Designing a minibinder against an SH3b domain

The surface of this SH3b domain-containing protein from Alphaproteobacteria poses a mixed chemical problem. Exposed backbone edges need hydrogen-bond partners, nonpolar patches need covering, and arginines and lysines lie among them. A 63-residue binder has to accommodate all of these with one chain.

Target: MIQLLFFLLSLSHCADAYAKTGLPCPRFASFRSNKANVHVGPGKQYPVEWVYVRQFLPVEIIAEFEHWRQIRDMDGAVSWAHVSLLSGRRYGILTGKTHSIKEKPNDTSNTLARIEAGVILSIKKAQGEWLQVESRSEQGKFKGWVKGKFVWGYYPNETNF

Starting binder: VIYRDDNIIIERTPDGLWLRPASPTLIEPYDPDDPDNVDADIVEVSLDDGDDPLLADLLEALQ

Backbone model:
């Protein structure tokens, strides 16, 4: 029974490090648009559960069926989205309270900014416990380092973004 | 406020820059009478989106 349950969980989710497409699974992705219907199941025939309205919001792909992806958000909610709504571009969302963004990946460097929870930034690279993050807009260009433990949208020890 | 878009607000304060979300909302209920909701199941994807790590998935979706 325990062996069979483990086997069934492996078949019903991305059990190995790779999906049928050859991409890692589970893996982070992001929403491509600012309006994205998600469904109770893998198809337009299933009812829409809700609509995601934050472009770039990170989500975790946890299963695949045809052109549909089962996703999990930062609050643990699970739904199905068509793959065209998703991008492999990597973003992180700040969690908890307000944090400092540093000039260098250490506690003693200059503080460039304070950042509230709910801000979504591009993830550029990781160094130890620090993530280098960047805004998307040239008019609002910003780049700096934040502690990775305050960011949802990546795995600890991940190095490729 | 020195910068604002749909995602982020950047302010200059006496203590430096302050970044906050432009909206706290992540999800909305589906409204079948809103034309923006009705068309939000599938979107067109450009073939020139070349650096996207999900490109294989995207190409399958276009078939």
């Amino acid at each position: 029974m325990i062996q069979l349950l483990f086997f069934l969980l492996s078949l019903s989710h991305c059990a190995d490090a790779y999906a049928k497409t050859g991409l890692p699974c589970p893996r982070f992705a992001s929403f491509r648009s600012n309006k994205a219907n998600v469904h109770v199941g893998p198809g337009k025939q299933y009812p829409v559960e809700w609509v995601y309205v934050r472009q770039f919001l990170p989500v975790e792909i946890i299963a695949e069926f045809e052109h549909w992806r089962q996703i999990r958000d930062m609050d643990g909610a699970v739904s199905w989205a068509h793959v065209s709504l998703l991008s492999g571009r990597r973003y992180g969302i700040l969690t908890g309270k307000t944090h400092s963004i540093k000039e260098k990946p250490n506690d003693t460097s200059n503080t460039l900014a304070r950042i509230e929870a709910g801000v979504i930034l591009s993830i550029k690279k990781a160094q130890g416990e620090w993530l280098q993050v960047e805004s998307r807009s040239e008019q609002g260009k910003f780049k700096g380092w934040v502690k990775g433990k305050f960011v949802w949208g990546y795995y600890p020890n991940e190095t490729n973004f | 406020v020195i910068y604002r878009d749909d995602n982020i607000i950047i302010e200059r304060t006496p203590d430096g820059l302050w970044l906050r979300p432009a909206s706290p909302t992540l999800i909305e209920p589906y409204d079948p009478d809103d034309p923006d909701n009705v068309d939000a199941d599938i979107v067109e994807v450009s073939l020139d989106d070349g650096d996207d790590p999900l490109l294989a998935d995207l190409l399958e979706a276009l078939q």

All the structures here are computer models, and the binding outcomes are predicted from them, with nothing measured. Each round changes the baseline, meaning the best binder so far.

1. The changes are S23A, D52S, L54N and L58F. S23 bonds through backbone to target R54, D52 pairs with target R32 and R89, L54 rests on target L86 to G88, and L58 meets target S84. The predicted effect on binding is null, so the baseline stays. A23 and F58 keep the old contacts, while S52 and N54 let go. The contacts don't explain why those losses cost so little.

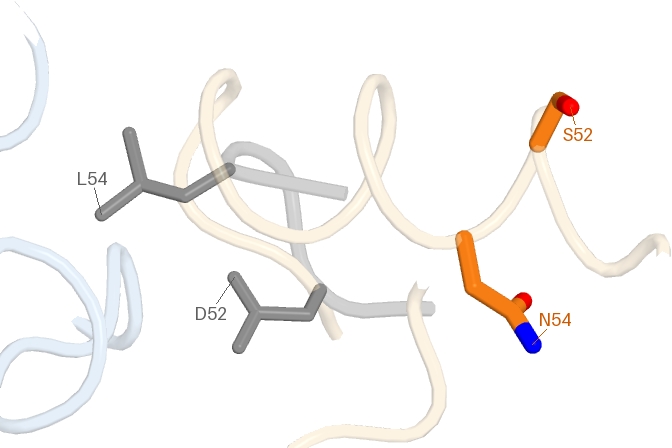
L54N and D52S, old binder overlaid on the new pose, with old side chains gray, new ones orange and no target residue (otherwise blue) near enough to draw. These views use one predicted model apiece and draw its polar contacts as dashes; some don't hold up in repeat predictions, and the text doesn't count them.

2. Next come L26Y, I27R, Y30V and L54N. L26 pairs backbones with target V53, I27 lies against target W50 and Y52, Y30 covers target N37, V48 and V51, and L54 sits as before. Once these are made, the binder is expected to grip about as tightly as the baseline, which stays. Y26 hydrogen-bonds to target D75 and R27 forms a salt bridge with target D73, perhaps offsetting the reduced reach of V30 and N54.

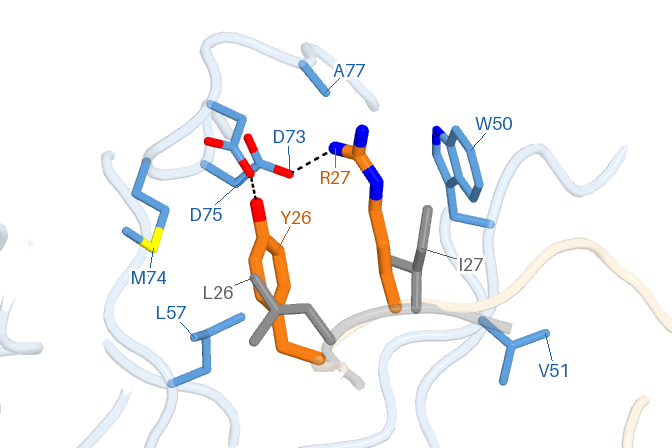
L26Y and I27R, with target W50, L57, D73, M74 and D75.

3. One change is made, E28R, at a residue that bridges to target K35, pairs backbones with target V51 and touches target V53. The predicted outcome is no change, and E28 stays. Arginine gives up the salt bridge but retains the rest, suggesting that backbone pairing matters more here than charge.

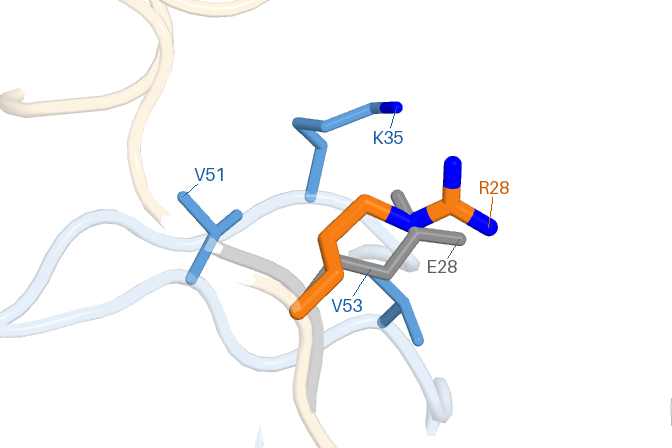
E28R, with target K35, V51 and V53.

4. This round combines N7V, W18E, D34G and L54F. N7 and D34 only graze target R54 and K35, respectively, W18 contacts target T98, R114 and E116, and L54 lies along target L86 to G88. Carrying these, the binder is improved in predicted binding and becomes the baseline. V7 settles against target R54 and F56, and F54 extends to target L23, R27, A29 and I61. E18 and G34 contribute little contact, while binder D5 gains a salt bridge to target R136. Better nonpolar coverage is a plausible cause, though no single change can take the credit.

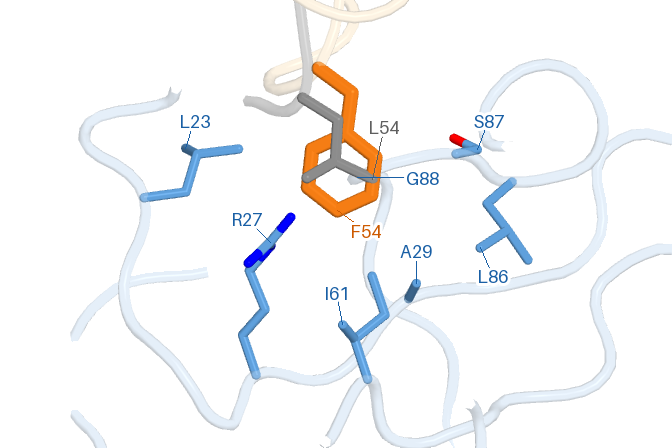
L54F, with target L23, R27, A29, I61 and L86 to G88.

5. Now consider I8M, R20F, N37D and D52G. I8 touches target V119, R20 touches target E116, binder N37 bonds through backbone to the target's own N37, and D52 engages target S87, G88 and R89. The set sharply impairs predicted binding and is dropped. M8 adds target L121, F20 stays against target E116 and D37 bridges to target K35, but G52 detaches. Glycine may loosen this loop, although serine also detached in round 1 without a net penalty, so the cause is uncertain.

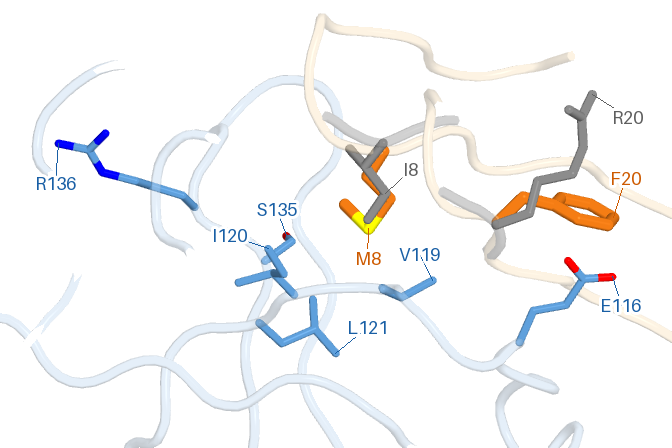
I8M and R20F, with target E116, V119 and L121.

6. L19Q alters a strand residue that pairs backbones with target R114 and E116 and nestles against target I115, V119 and F142. The prediction: a worse binder, so L19 stays. Glutamine keeps the pairing and bonds to the backbone of target G140, but loses V119 and F142. A polar amide is probably a poor substitute for leucine on this greasy patch.

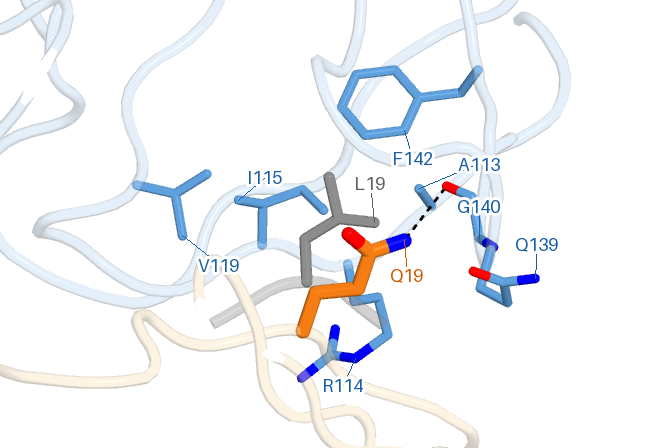
L19Q, with target R114, I115, V119, G140 and F142.

7. F54M replaces the ring that spans target L23, R27, A29, I61 and L86 to G88. Its computed effect on binding is neutral, and F54 stays. Methionine holds only target I61, S87 and G88. Evidently the ring's wider coverage isn't essential, which cautions against crediting it alone for round 4.

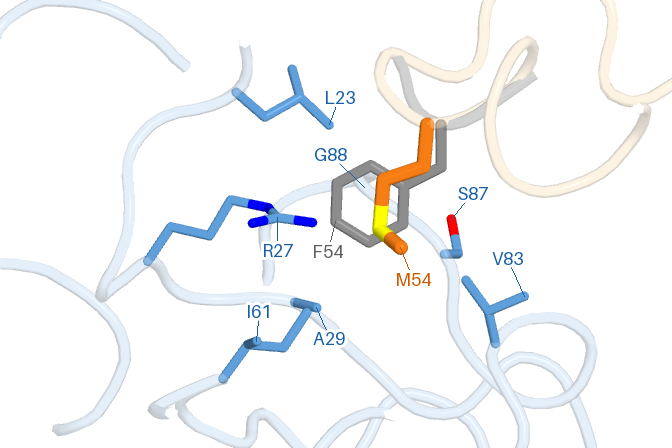
F54M, with target L23, R27, A29, I61, S87 and G88.

8. Here F54M comes with I2H, E18I and E60N. F54 sits as just described, I2 brushes target Q139 and G140, E18 brushes target R114, and E60 leans on target H67. With these in place, the binder is predicted to grip more loosely than the baseline, which stays. H2 makes no lasting contact, I18 and N60 make only marginal ones, and the bridge from binder D5 to target R136 disappears. Since M54 behaves as it did alone, the other changes or their combination are likelier causes.

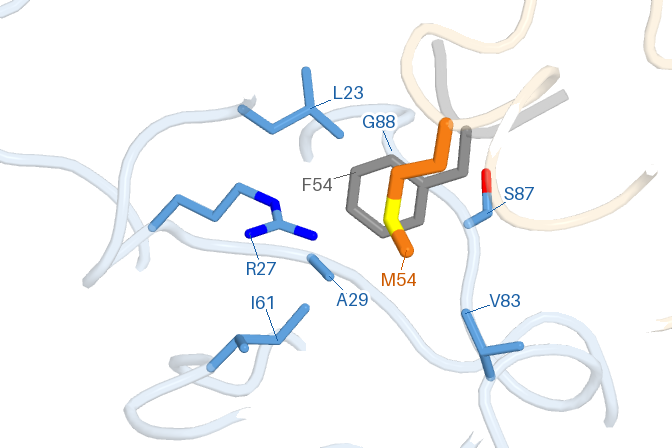
F54M in this combination, with target L23, A29, I61, S87 and G88.

9. The change is V45L, at a loop residue that just skims target R32. The modelled outcome is an improvement in binding, making this the baseline. Leucine also just skims R32, and no new contact explains the gain. The larger side chain might help shape the binder's own loop.

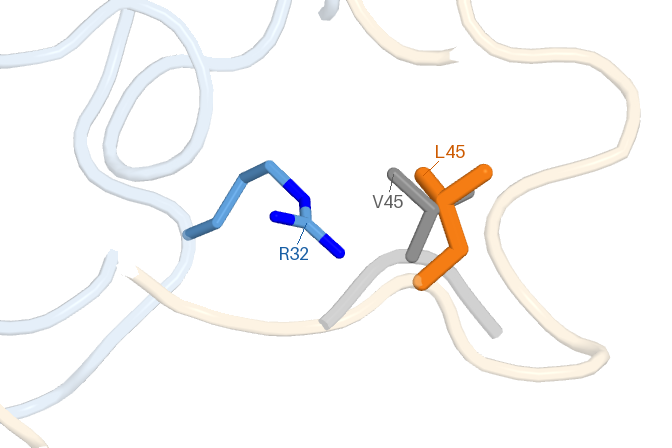
V45L, with target R32.

10. D57E lengthens a helix residue that touches target T21. Carrying it, the binder is unchanged in predicted binding, so D57 stays. Glutamate adds target V83 and salt bridges to target R27 and R69. Exposed ion pairs must compete with water and immobilize flexible side chains, which may cancel their benefit.

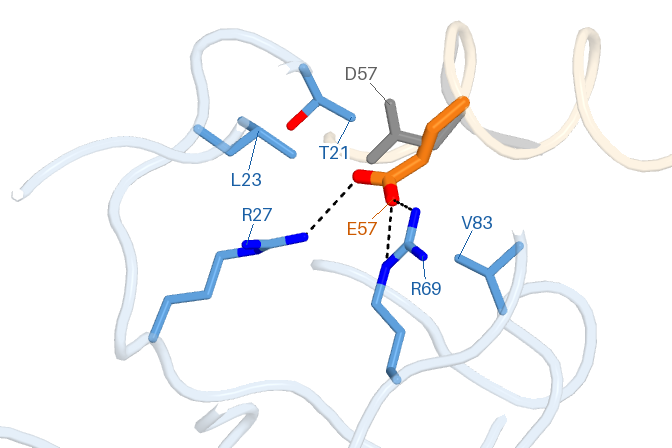
D57E, with target T21, R27, R69 and V83.

11. D5L replaces the loop aspartate paired with target R136. It severely impairs predicted binding and is discarded. Leucine finds no stable partner, binder Y3 leaves target S137 and Q139, and binder L17 leaves target G140. This particular salt bridge may hold the neighboring strands against the target loop.

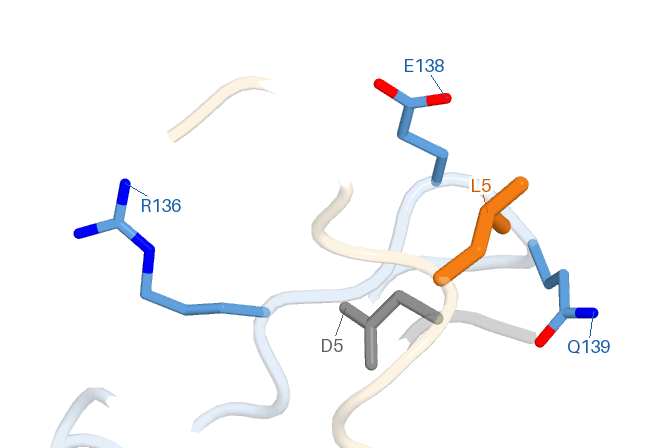
D5L, with target R136, E138 and Q139.

12. The changes are V7S, L26W, E28D and Y30L. V7 touches target R54 and F56, L26 and E28 pair backbones with target V53 and V51, and Y30 covers target N37, V48 and V51. The prediction: a much worse binder, leaving the baseline in place. S7 retains only a backbone-mediated bond to target R54, W26 shifts onto target W50 and Y52, and D28 and L30 disengage. Both backbone pairings vanish, a plausible cause given that they survived rounds 2 and 3.

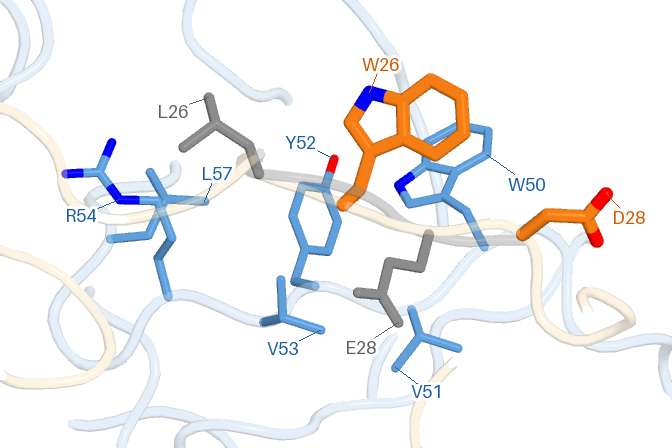
L26W and E28D, with target W50 to R54 and L57.

13. E44D shortens a loop residue that has a backbone-mediated hydrogen bond to target R32. The predicted effect on binding is unfavorable, so E44 stays. Aspartate loses steady contact despite having the same charge, which points to reach or loop geometry.

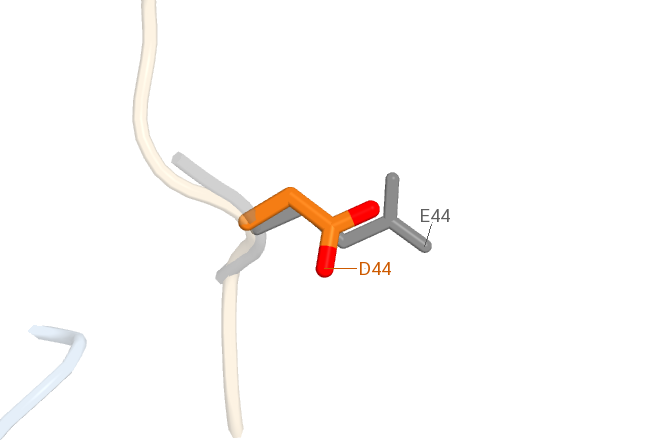
E44D, with no target residue near enough to draw.

14. D39G strips the side chain from a helix residue with no consistent target partner. Once it is made, the binder is expected to hold about as tightly as the baseline, which stays. G39 bonds through backbone to target N37, while binder Y30 and N37 lose touch with that residue. The contacts seem to be traded evenly.

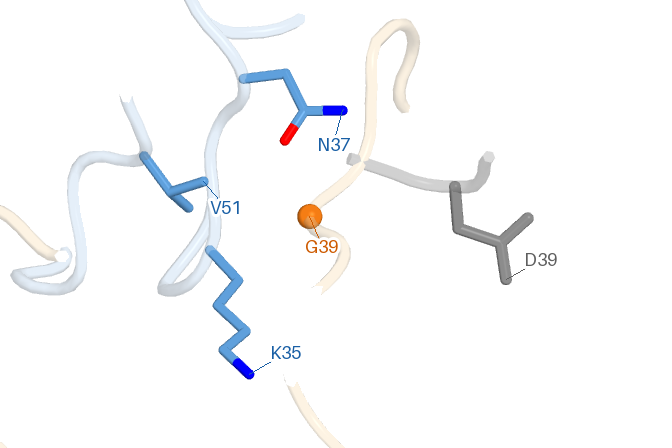
D39G, old binder overlaid on the new pose, with target K35, N37 and V51.

15. The change is D41Y, where aspartate hydrogen-bonds to target N37 and H39 and touches target K44. The computed outcome is a decline in binding, so D41 stays. Tyrosine keeps H39 and K44 and reaches target W68 and H82, but loses target N37. Binder I42 also loses target H82, and binder V43 its bond to target S84, so the ring probably displaces its neighbors.

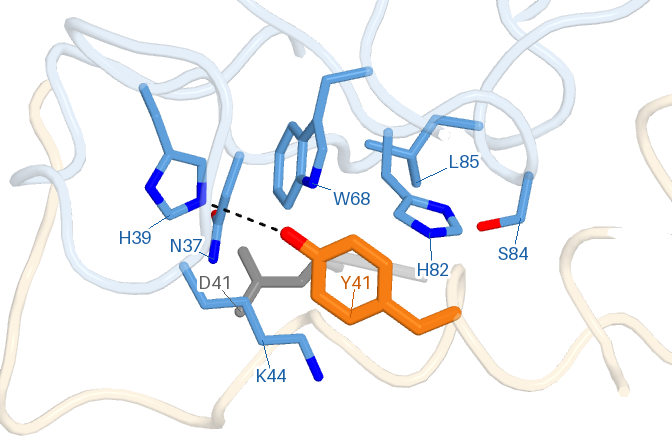
D41Y, with target N37, H39, K44, W68, H82 and S84.

16. This round combines P21Y, T25E, E28V and D52H. P21 rests on target G118, T25 bonds through backbone to target R54, E28 pairs with target V51, and D52 engages target S87, G88 and R89. Carrying these, the binder is heavily impaired in predicted binding, and the baseline stays. The model cannot place this variant reliably, so its contacts offer no explanation.

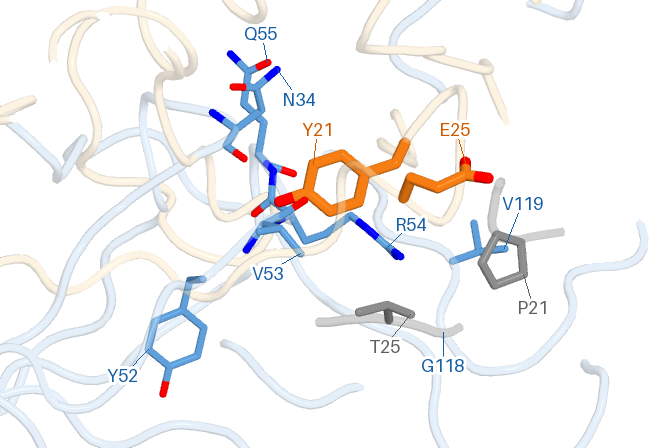
P21Y and T25E, overlaid on the earlier design's pose, with target V53, R54, G118 and V119.

The best design comes from round 9. It carries N7V, W18E, D34G, V45L and L54F, and is predicted to bind far better than the start, with a confidently modelled interface.

Final binder: VIYRDDVIIIERTPDGLELRPASPTLIEPYDPDGPDNVDADIVELSLDDGDDPFLADLLEALQ

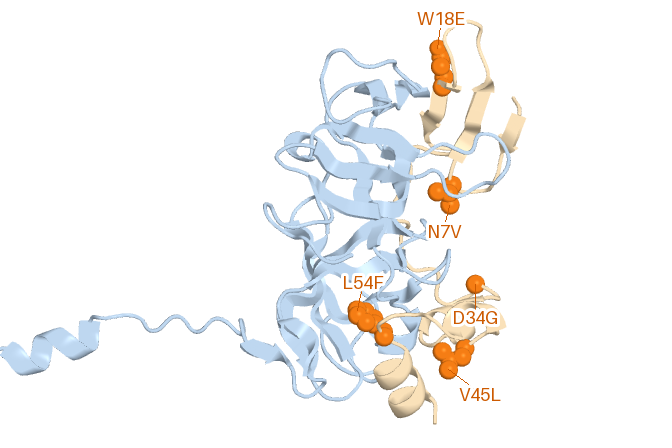
The final complex, with the target pale blue, the binder pale orange and side chains that differ from the start as orange spheres.

So what does this target want? The predictions favor intact backbone pairing, from binder positions 17 and 19 to target R114 and E116, and from binder 26 and 28 to target V53 and V51. On the binder, the clearest side-chain preferences are an acid at 5 facing target R136, a nonpolar residue at 19 against target I115, V119 and F142, and a compact hydrogen-bonding residue at 41 beside target N37 and H39. Glutamate at 44 and leucine at 45 are preferred to their shorter relatives. Phenylalanine and methionine both suit 54, while valine at 7 has support only as part of a set.

The models argue against making binder position 5 greasy, 19 polar or 41 bulky, and against combinations that unzip the backbone at 26 and 28. Judge each salt bridge individually: removing the one at 5 comes with a large predicted loss, whereas removing one at 28 or adding them at 57 makes little difference.